Designing a minibinder against serine acetyltransferase

How does a helix hold on to a surface made of loops? This site on serine acetyltransferase mixes nonpolar side chains, flexible charged ones and exposed backbone groups, and a binder has to compete with water for every polar atom it covers. Our binder is a helical protein of 72 residues.

Target sequence: MFIHKFSDVHSSKIGKNTRVWQFSVILENAIIGEDCNICAHTLIENDVSIGNRVTIKSGVYIWDGITIEDDVFIGPCVTFTNDKKPKSKKYPEKFSRTIIKKGASIGANATILPGITIGEGAMIGAGSVVTKDVPANITVIGNPAKAVKEK

Starting binder: GSSSSSSEEEAEEKANEVMNNIYADYWDDIQDGKLTKEAKKELIKKAKKAVKAAGGKVQYQLEELEDLLAAQ

Predicted complex (target, then binder):
């Protein structure tokens, strides 16, 4: 396990061979599996579960209520949102849960709205805004993201 | 394909391609939850027929579509 000296890591639940790079913040209750790459300038909050062999590129913030399964790739500056109607100092009683299923890939600068499930092996095009659940093995692109033919 | 394992992989790949096309063609209808009960049944029949015609056999993608439509 590698934890860079300029990271701020409070979790003791980080698996073998996982690498955590500079200026990353990992809160106390976060669970991170083995063989992950947690790139620089990331945030991983408490109610977060990350599986094995996950890559999280720089500039990604993983809020409470997000589950990321094994073999997921999250591109740089992907944005997860957790409140459909955000207002300053108005906090919902519960945030919707977001699940990124095994083997899914999320392209750079994509935005994932609250409560979205990204199916196994699904592919989110860079810069997309995902407003609905994405079925397994489906590729979506655009704003709003829609399925595209793979041929 | 001389092996049954290779034939199963080809059938699964063909089913995945067909399902991608179904979702691409009907994305808004499926995702907005505005299909009538009859339209849902016709879409499922169309998907099953298209998967079989392409030589596909992957049951889980059809089941996922069925479950998605049933939850609406």
């Amino acid at each position: 396990m590698f934890i860079h000296k300029f990271s701020d890591v409070h979790s003791s639940k980080i698996g073998k061979n996982t690498r955590v790079w500079q200026f990353s913040v990992i809160l106390e209750n976060a669970i991170i599996g083995e063989d992950c790459n947690i790139c620089a300038h990331t945030l991983i909050e408490n109610d977060v579960s990350i599986g094995n062999r996950v890559t999280i590129k720089s500039g990604v913030y993983i809020w409470d209520g997000i589950t990321i399964e094994d073999d997921v790739f999250i591109g740089p500056c992907v944005t997860f949102t957790n409140d459909k109607k955000p207002k300053s100092k108005k906090y919902p009683e519960k945030f919707s849960r977001t699940i990124i299923k095994k083997g899914a890939s999320i392209g750079a600068n994509a935005t994932i709205l609250p409560g979205i499930t990204i199916g196994e092996g699904a592919m989110i095009g860079a810069g997309s805004v995902v407003t609905k659940d994405v079925p397994a093995n489906i590729t979506v692109i655009g704003n709003p993201a829609k399925a595209v033919k793979e041929k | 394909g001389s092996s049954s394992s290779s034939s199963e992989e080809e059938a699964e790949e063909k089913a995945n391609e067909v399902m991608n096309n179904i979702y691409a063609d009907y994305w808004d209808d499926i995702q907005d939850g505005k299909l009538t009960k009859e339209a849902k049944k016709e879409l499922i029949k169309k998907a099953k027929k298209a998967v079989k015609a392409a030589g596909g056999k992957v049951q889980y993608q059809l089941e996922e579509l069925e479950d998605l439509l049933a939850a609406q």

Every structure and every verdict on binding here comes from computation, with no experiment behind it.

At the start, the binder's first helix lies along target loop residues between K132 and E150, while its third helix reaches the stretch from P135 to N137. All target residues discussed are numbered above 100, and lower numbers belong to the binder. Each design makes one substitution in the template, meaning the best design so far, and is compared with it.

Q: What happens with Y23T, in the first helix?

A: Predicted binding is greatly reduced. Y23 rests against the target's P135 and I138, whereas the threonine design cannot be placed on the target with confidence. A short, branched side chain probably cannot cover the nonpolar surface that the aromatic ring spans.

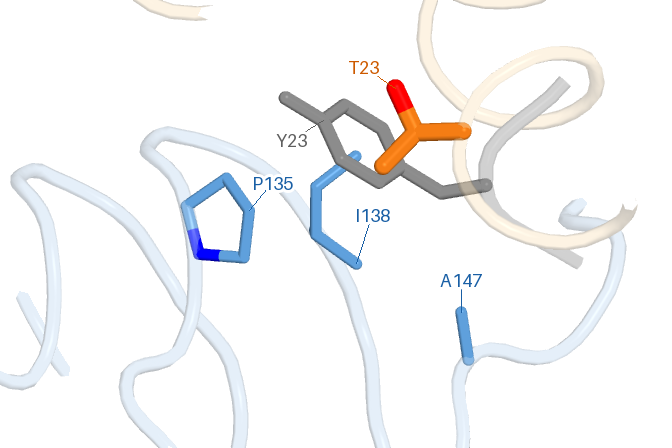
Y23T near target P135, I138 and A147, with the old side chain in gray, the new one in orange and target residues in blue. Here and below, any dashes link polar atoms that lie close in one sampled model; the description keeps to bonds found in a majority of the models.

Q: How does A54S, in the second helix, fare?

A: It outperforms the template in silico and takes its place. Neither alanine nor serine keeps up any contact with the target here, so the contacts do not explain the gain.

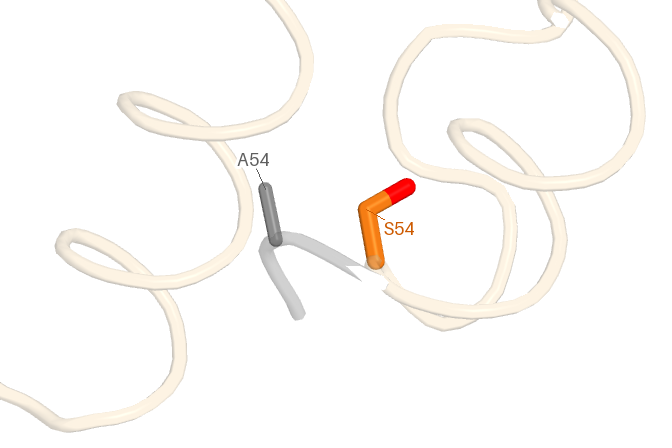
A54S, with no target residue close enough to be drawn.

Q: What does W27V do in the first helix?

A: It scores far below the template. The tryptophan lies against target P135, V140, K146 and A147, bridging separate stretches of loop. With valine, no reliable bound arrangement emerges, which suggests that being hydrophobic is not enough at this position.

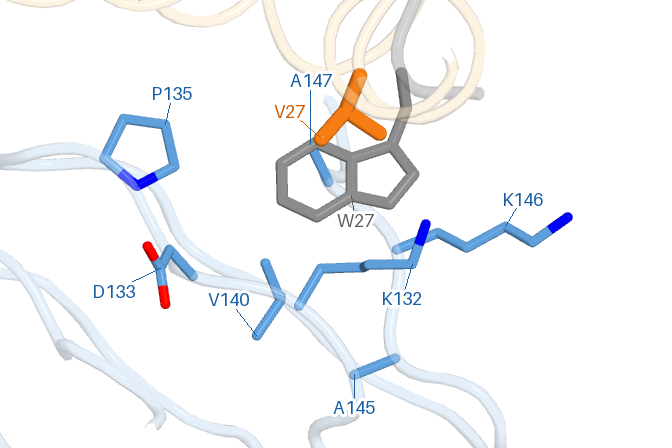
W27V among target residues including P135, V140, K146 and A147.

Q: And W27M, at the same position?

A: This is also a large predicted loss. The tryptophan's packing again gives way to an uncertain placement of the binder. Methionine is longer and more adaptable than valine, but it presumably cannot reproduce the broad, rigid face of an indole ring.

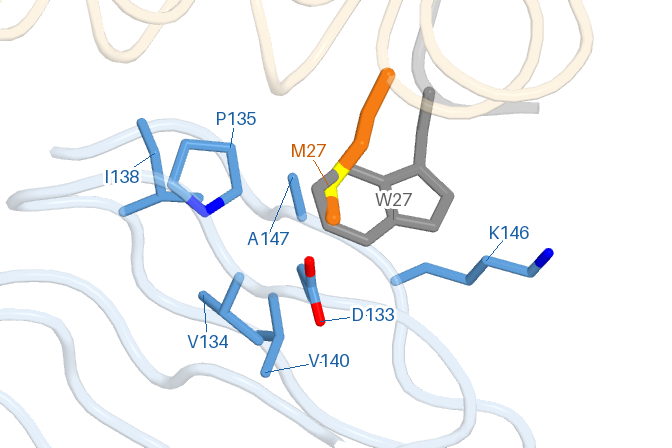
W27M with target P135, I138, V140, K146 and A147 around it.

Q: Further along that helix, what comes of Q31E?

A: The design is predicted to bind far worse. Both side chains lean on target K132, but only glutamine hydrogen bonds to the backbone of D133. Its amide can donate a hydrogen to a carbonyl, which a charged carboxylate cannot, and having a lysine nearby apparently does not compensate.

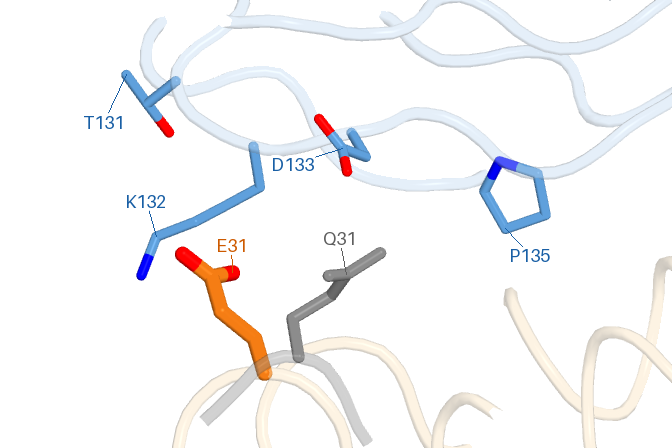
Q31E beside target T131, K132, D133 and P135.

Q: Turning to the third helix, what about E64M?

A: It underperforms by a wide margin in silico. E64 sits against target P135 and hydrogen bonds to the backbone of A136, while the methionine design has no dependable position on the target. Methionine offers similar length, so the missing polar tip is the likely cause.

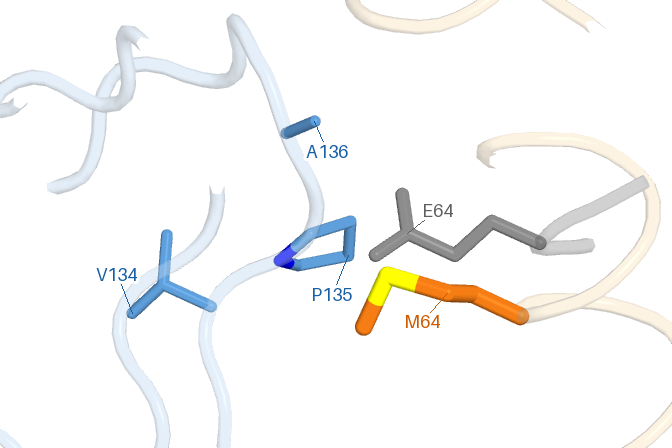
E64M next to target V134, P135 and A136.

Q: How does D25S, in the first helix, compare?

A: Predicted binding is reduced. Aspartate forms a salt bridge with target K149, and serine only grazes that lysine. The cost plausibly comes from giving up the negative charge.

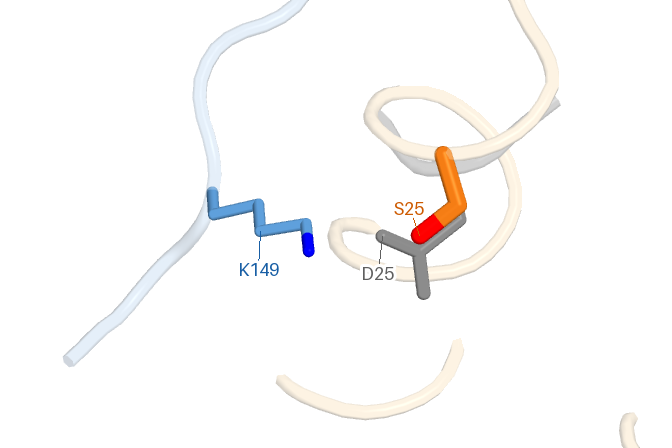
D25S and target K149.

Q: What does the aromatic exchange W27Y bring?

A: It brings a large predicted loss. Where tryptophan covers target P135, V140, K146 and A147, tyrosine leaves the binding geometry in doubt. An aromatic ring alone seems insufficient, perhaps because the size and shape of the fused rings matter.

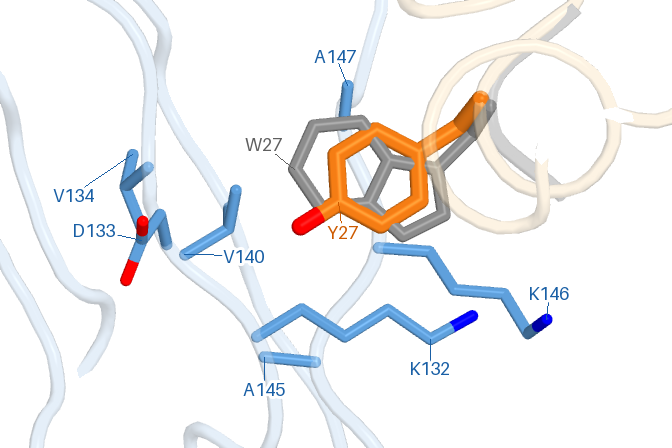
W27Y near target residues including D133, V140, A145, K146 and A147.

Q: What follows from A24M, in the first helix?

A: The design scores far below the template. A24 fits against target A147, V148 and K149, and with methionine the model finds no convincing complex. The helix probably passes too close to the loop here to admit a long side chain.

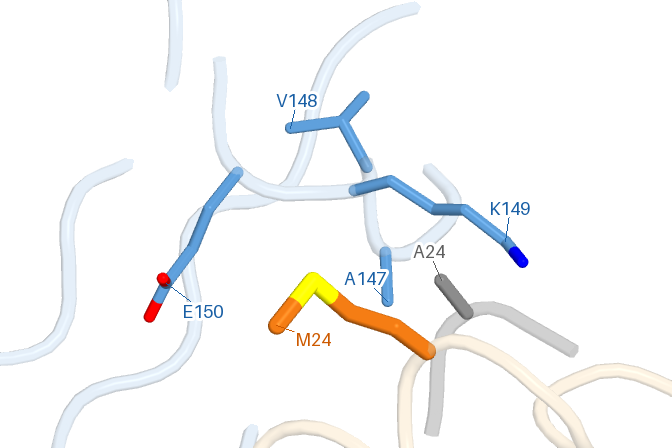
A24M facing target A147, V148, K149 and E150.

Q: Where does Q61F, in the third helix, land?

A: It is predicted to bind worse. In the template, Q61 hydrogen bonds to the backbone of target A136, but phenylalanine finds no lasting contact. The binder's Y60 also shifts its packing from A136 to N137. The ring appears to surrender a polar interaction without supplying a replacement.

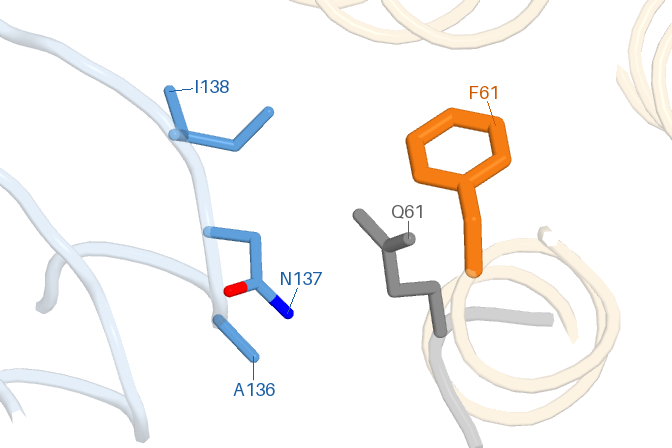
Q61F alongside target A136, N137 and I138.

Q: What is the effect of E64V?

A: Predicted binding falls sharply. Glutamate's contacts with target P135 and A136 give way to a complex too uncertain to interpret. Valine is shorter, has no side-chain hydrogen bond acceptor and is less comfortable in a helix, any of which may contribute.

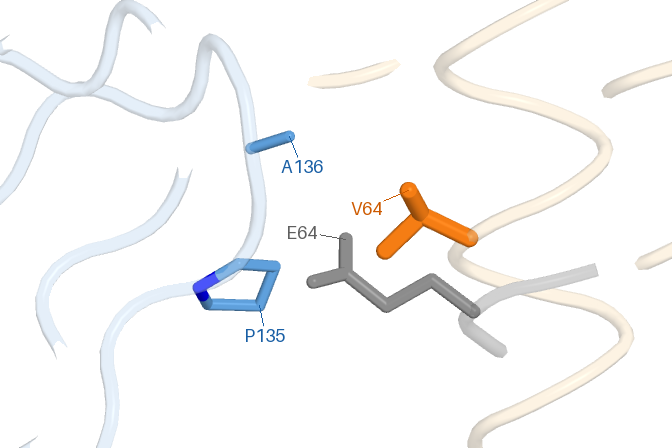
E64V with target P135 and A136.

Q: And reversing the charge there, with E64K?

A: That design scores far below the template. Lysine keeps neither the packing against target P135 nor the bond to A136, and a new contact between the binder's Q61 and target N137 does not make up the difference. Methionine, valine and lysine all lack glutamate's acceptor oxygens, which points to the backbone hydrogen bond as the shared loss.

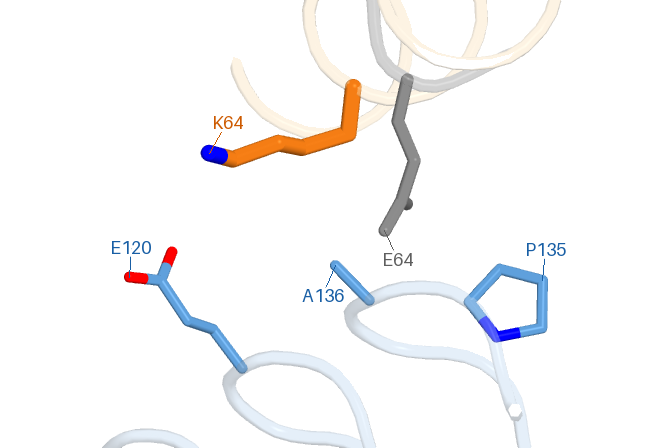
E64K shown with target E120, P135 and A136.

Q: What does N20Q, in the first helix, change?

A: Predicted binding is improved, and this design becomes the template. Glutamine retains asparagine's packing against target I138 and E150, adds T139, and hydrogen bonds to the backbones of T139 and V148. One extra methylene seems to bring the same amide within reach of both stretches of loop. Nearby, the binder's E17 now touches E150, N21 bonds to the E150 backbone, and D25 settles against K149.

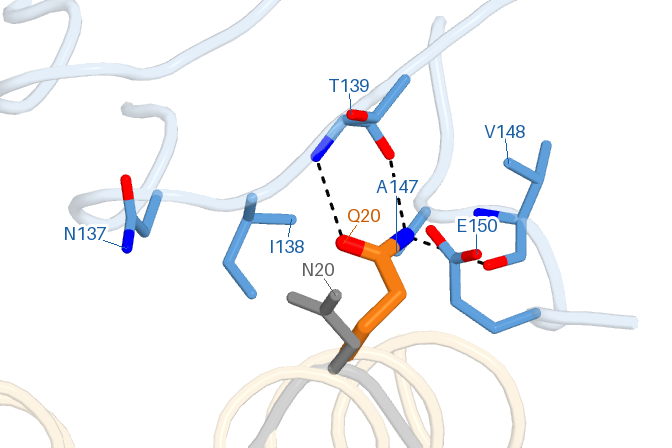
N20Q among target residues including I138, T139, V148 and E150.

Q: How about S6A, in the loop near the binder's N terminus?

A: Predicted binding is essentially unchanged. Neither residue engages the target in a sustained way, so the hydroxyl likely matters little to the interface. The template keeps its serine.

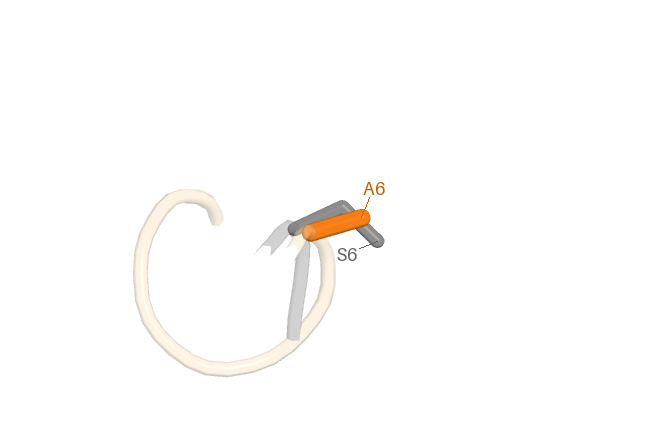
S6A, with no target residue within drawing range.

Q: What happens with A39V, in the second helix?

A: It scores about level with the template and is not carried forward. Like alanine, valine makes no persistent contact with the target, so its added nonpolar surface presumably goes unused in binding.

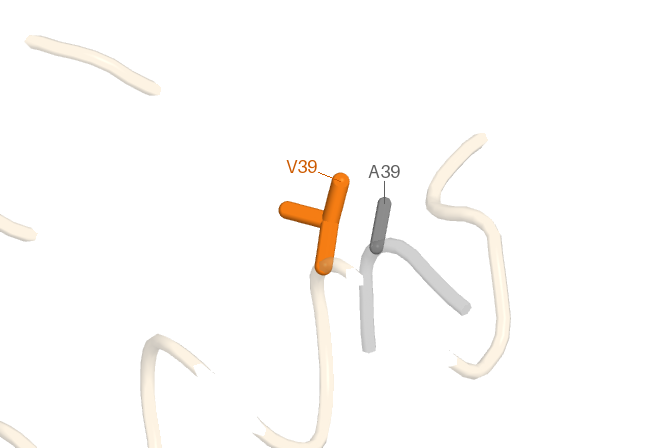
A39V, where no target residue lies near enough to appear.

Q: How does W27Y behave now that the template carries Q20?

A: It again underperforms heavily in silico. Tyrosine still meets target V140, K146 and A147, but it loses P135 and hydrogen bonds to the backbone of D133, whereas this template's tryptophan bonds to that of A145. The binder's D28 gains a salt bridge with K132, and D25 stops packing against K149. Indole seems to combine coverage and hydrogen bond direction in a way that phenol cannot.

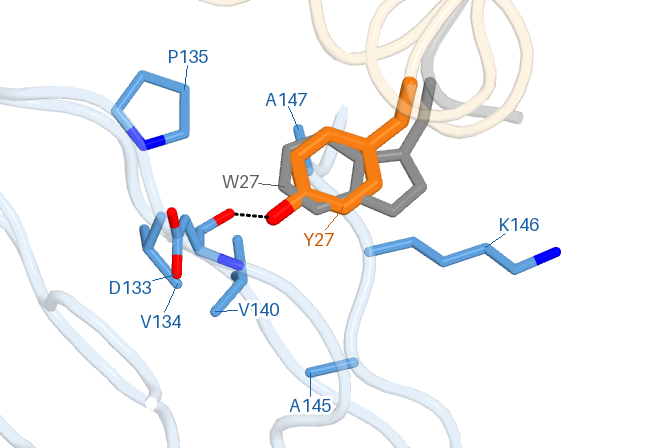
W27Y with target D133, P135, V140, A145, K146 and A147 in view.

Q: What results from A24N?

A: The result is a large predicted loss. Asparagine keeps alanine's contacts with target A147, V148 and K149, and even adds a hydrogen bond to the A147 backbone. The binder's Q20 gains packing against V148, while D25 loses its packing against K149. These contacts hardly explain so large a drop. Taken with A24M, it suggests crowding, perhaps compounded by the cost of stripping water from an amide.

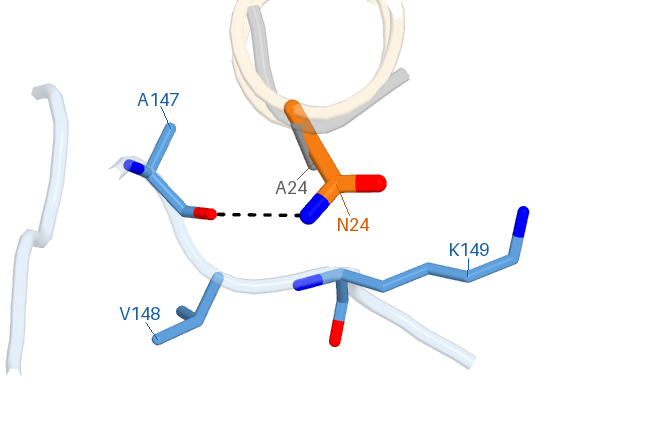
A24N opposite target A147, V148 and K149.

Q: One residue along, what does D25W do?

A: It is predicted to bind worse. Tryptophan still lies against target K149, but the salt bridge is gone, as is the packing of the binder's N21 against that lysine. Since both a small and a large neutral residue fall short, charge is probably what aspartate contributes.

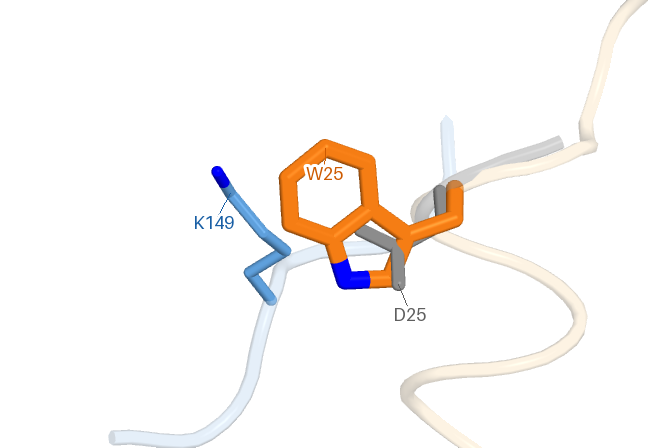
D25W beside target K149.

Q: What comes of E17K, in the first helix?

A: It is a predicted gain, and the design becomes the template. Both glutamate and lysine rest against target E150. No salt bridge appears, but replacing a negative charge with a positive one beside that carboxylate plausibly turns repulsion into attraction.

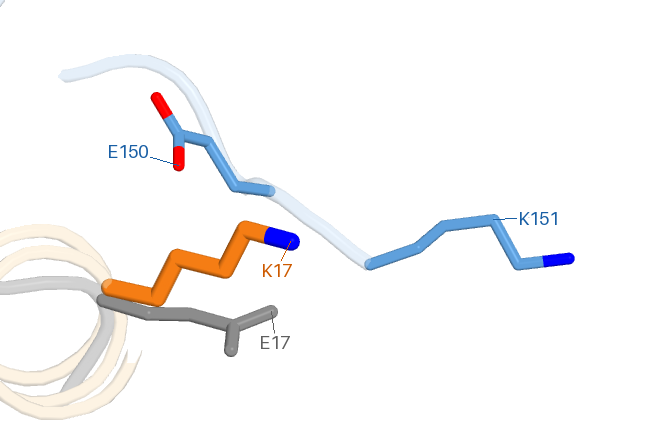
E17K near target E150 and K151.

The best design overall carries A54S, N20Q and E17K. It is predicted to bind far better than the starting binder, and its interface is modelled with confidence.

Final binder: GSSSSSSEEEAEEKANKVMQNIYADYWDDIQDGKLTKEAKKELIKKAKKAVKASGGKVQYQLEELEDLLAAQ

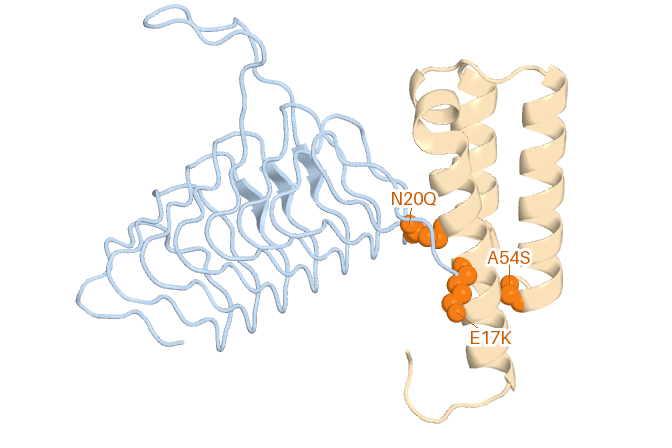
The whole final complex, with the target in pale blue, the binder in pale orange and the side chains that differ from the start as orange spheres.

So what does this target want from a binder? The predictions favor a first helix with a closely fitted nonpolar center: tryptophan at 27 over target P135, V140, K146 and A147, tyrosine at 23 against P135 and I138, and a small alanine at 24 beside A147 and K149.

Around that center, they favor polar side chains with the reach and chemistry to bond to the target's backbone. Q20 pairs with T139 and V148, Q31 with D133, and Q61 and E64 on the third helix with A136. They also favor complementary charge, with aspartate at 25 facing target K149 and lysine at 17 facing E150. The binder's D28 and D32 form modelled salt bridges with K146 and K132, though no substitution tests them. Serine at 54 is preferred for reasons the contacts leave open.

The predictions argue against replacing W27, even with tyrosine, shrinking Y23, enlarging A24, neutralizing D25, or removing the groups that bond to backbone from positions 31, 61 and 64. As A24N shows, an added hydrogen bond does not guarantee a predicted gain, and the side chain that carries it probably has to fit the available space as well.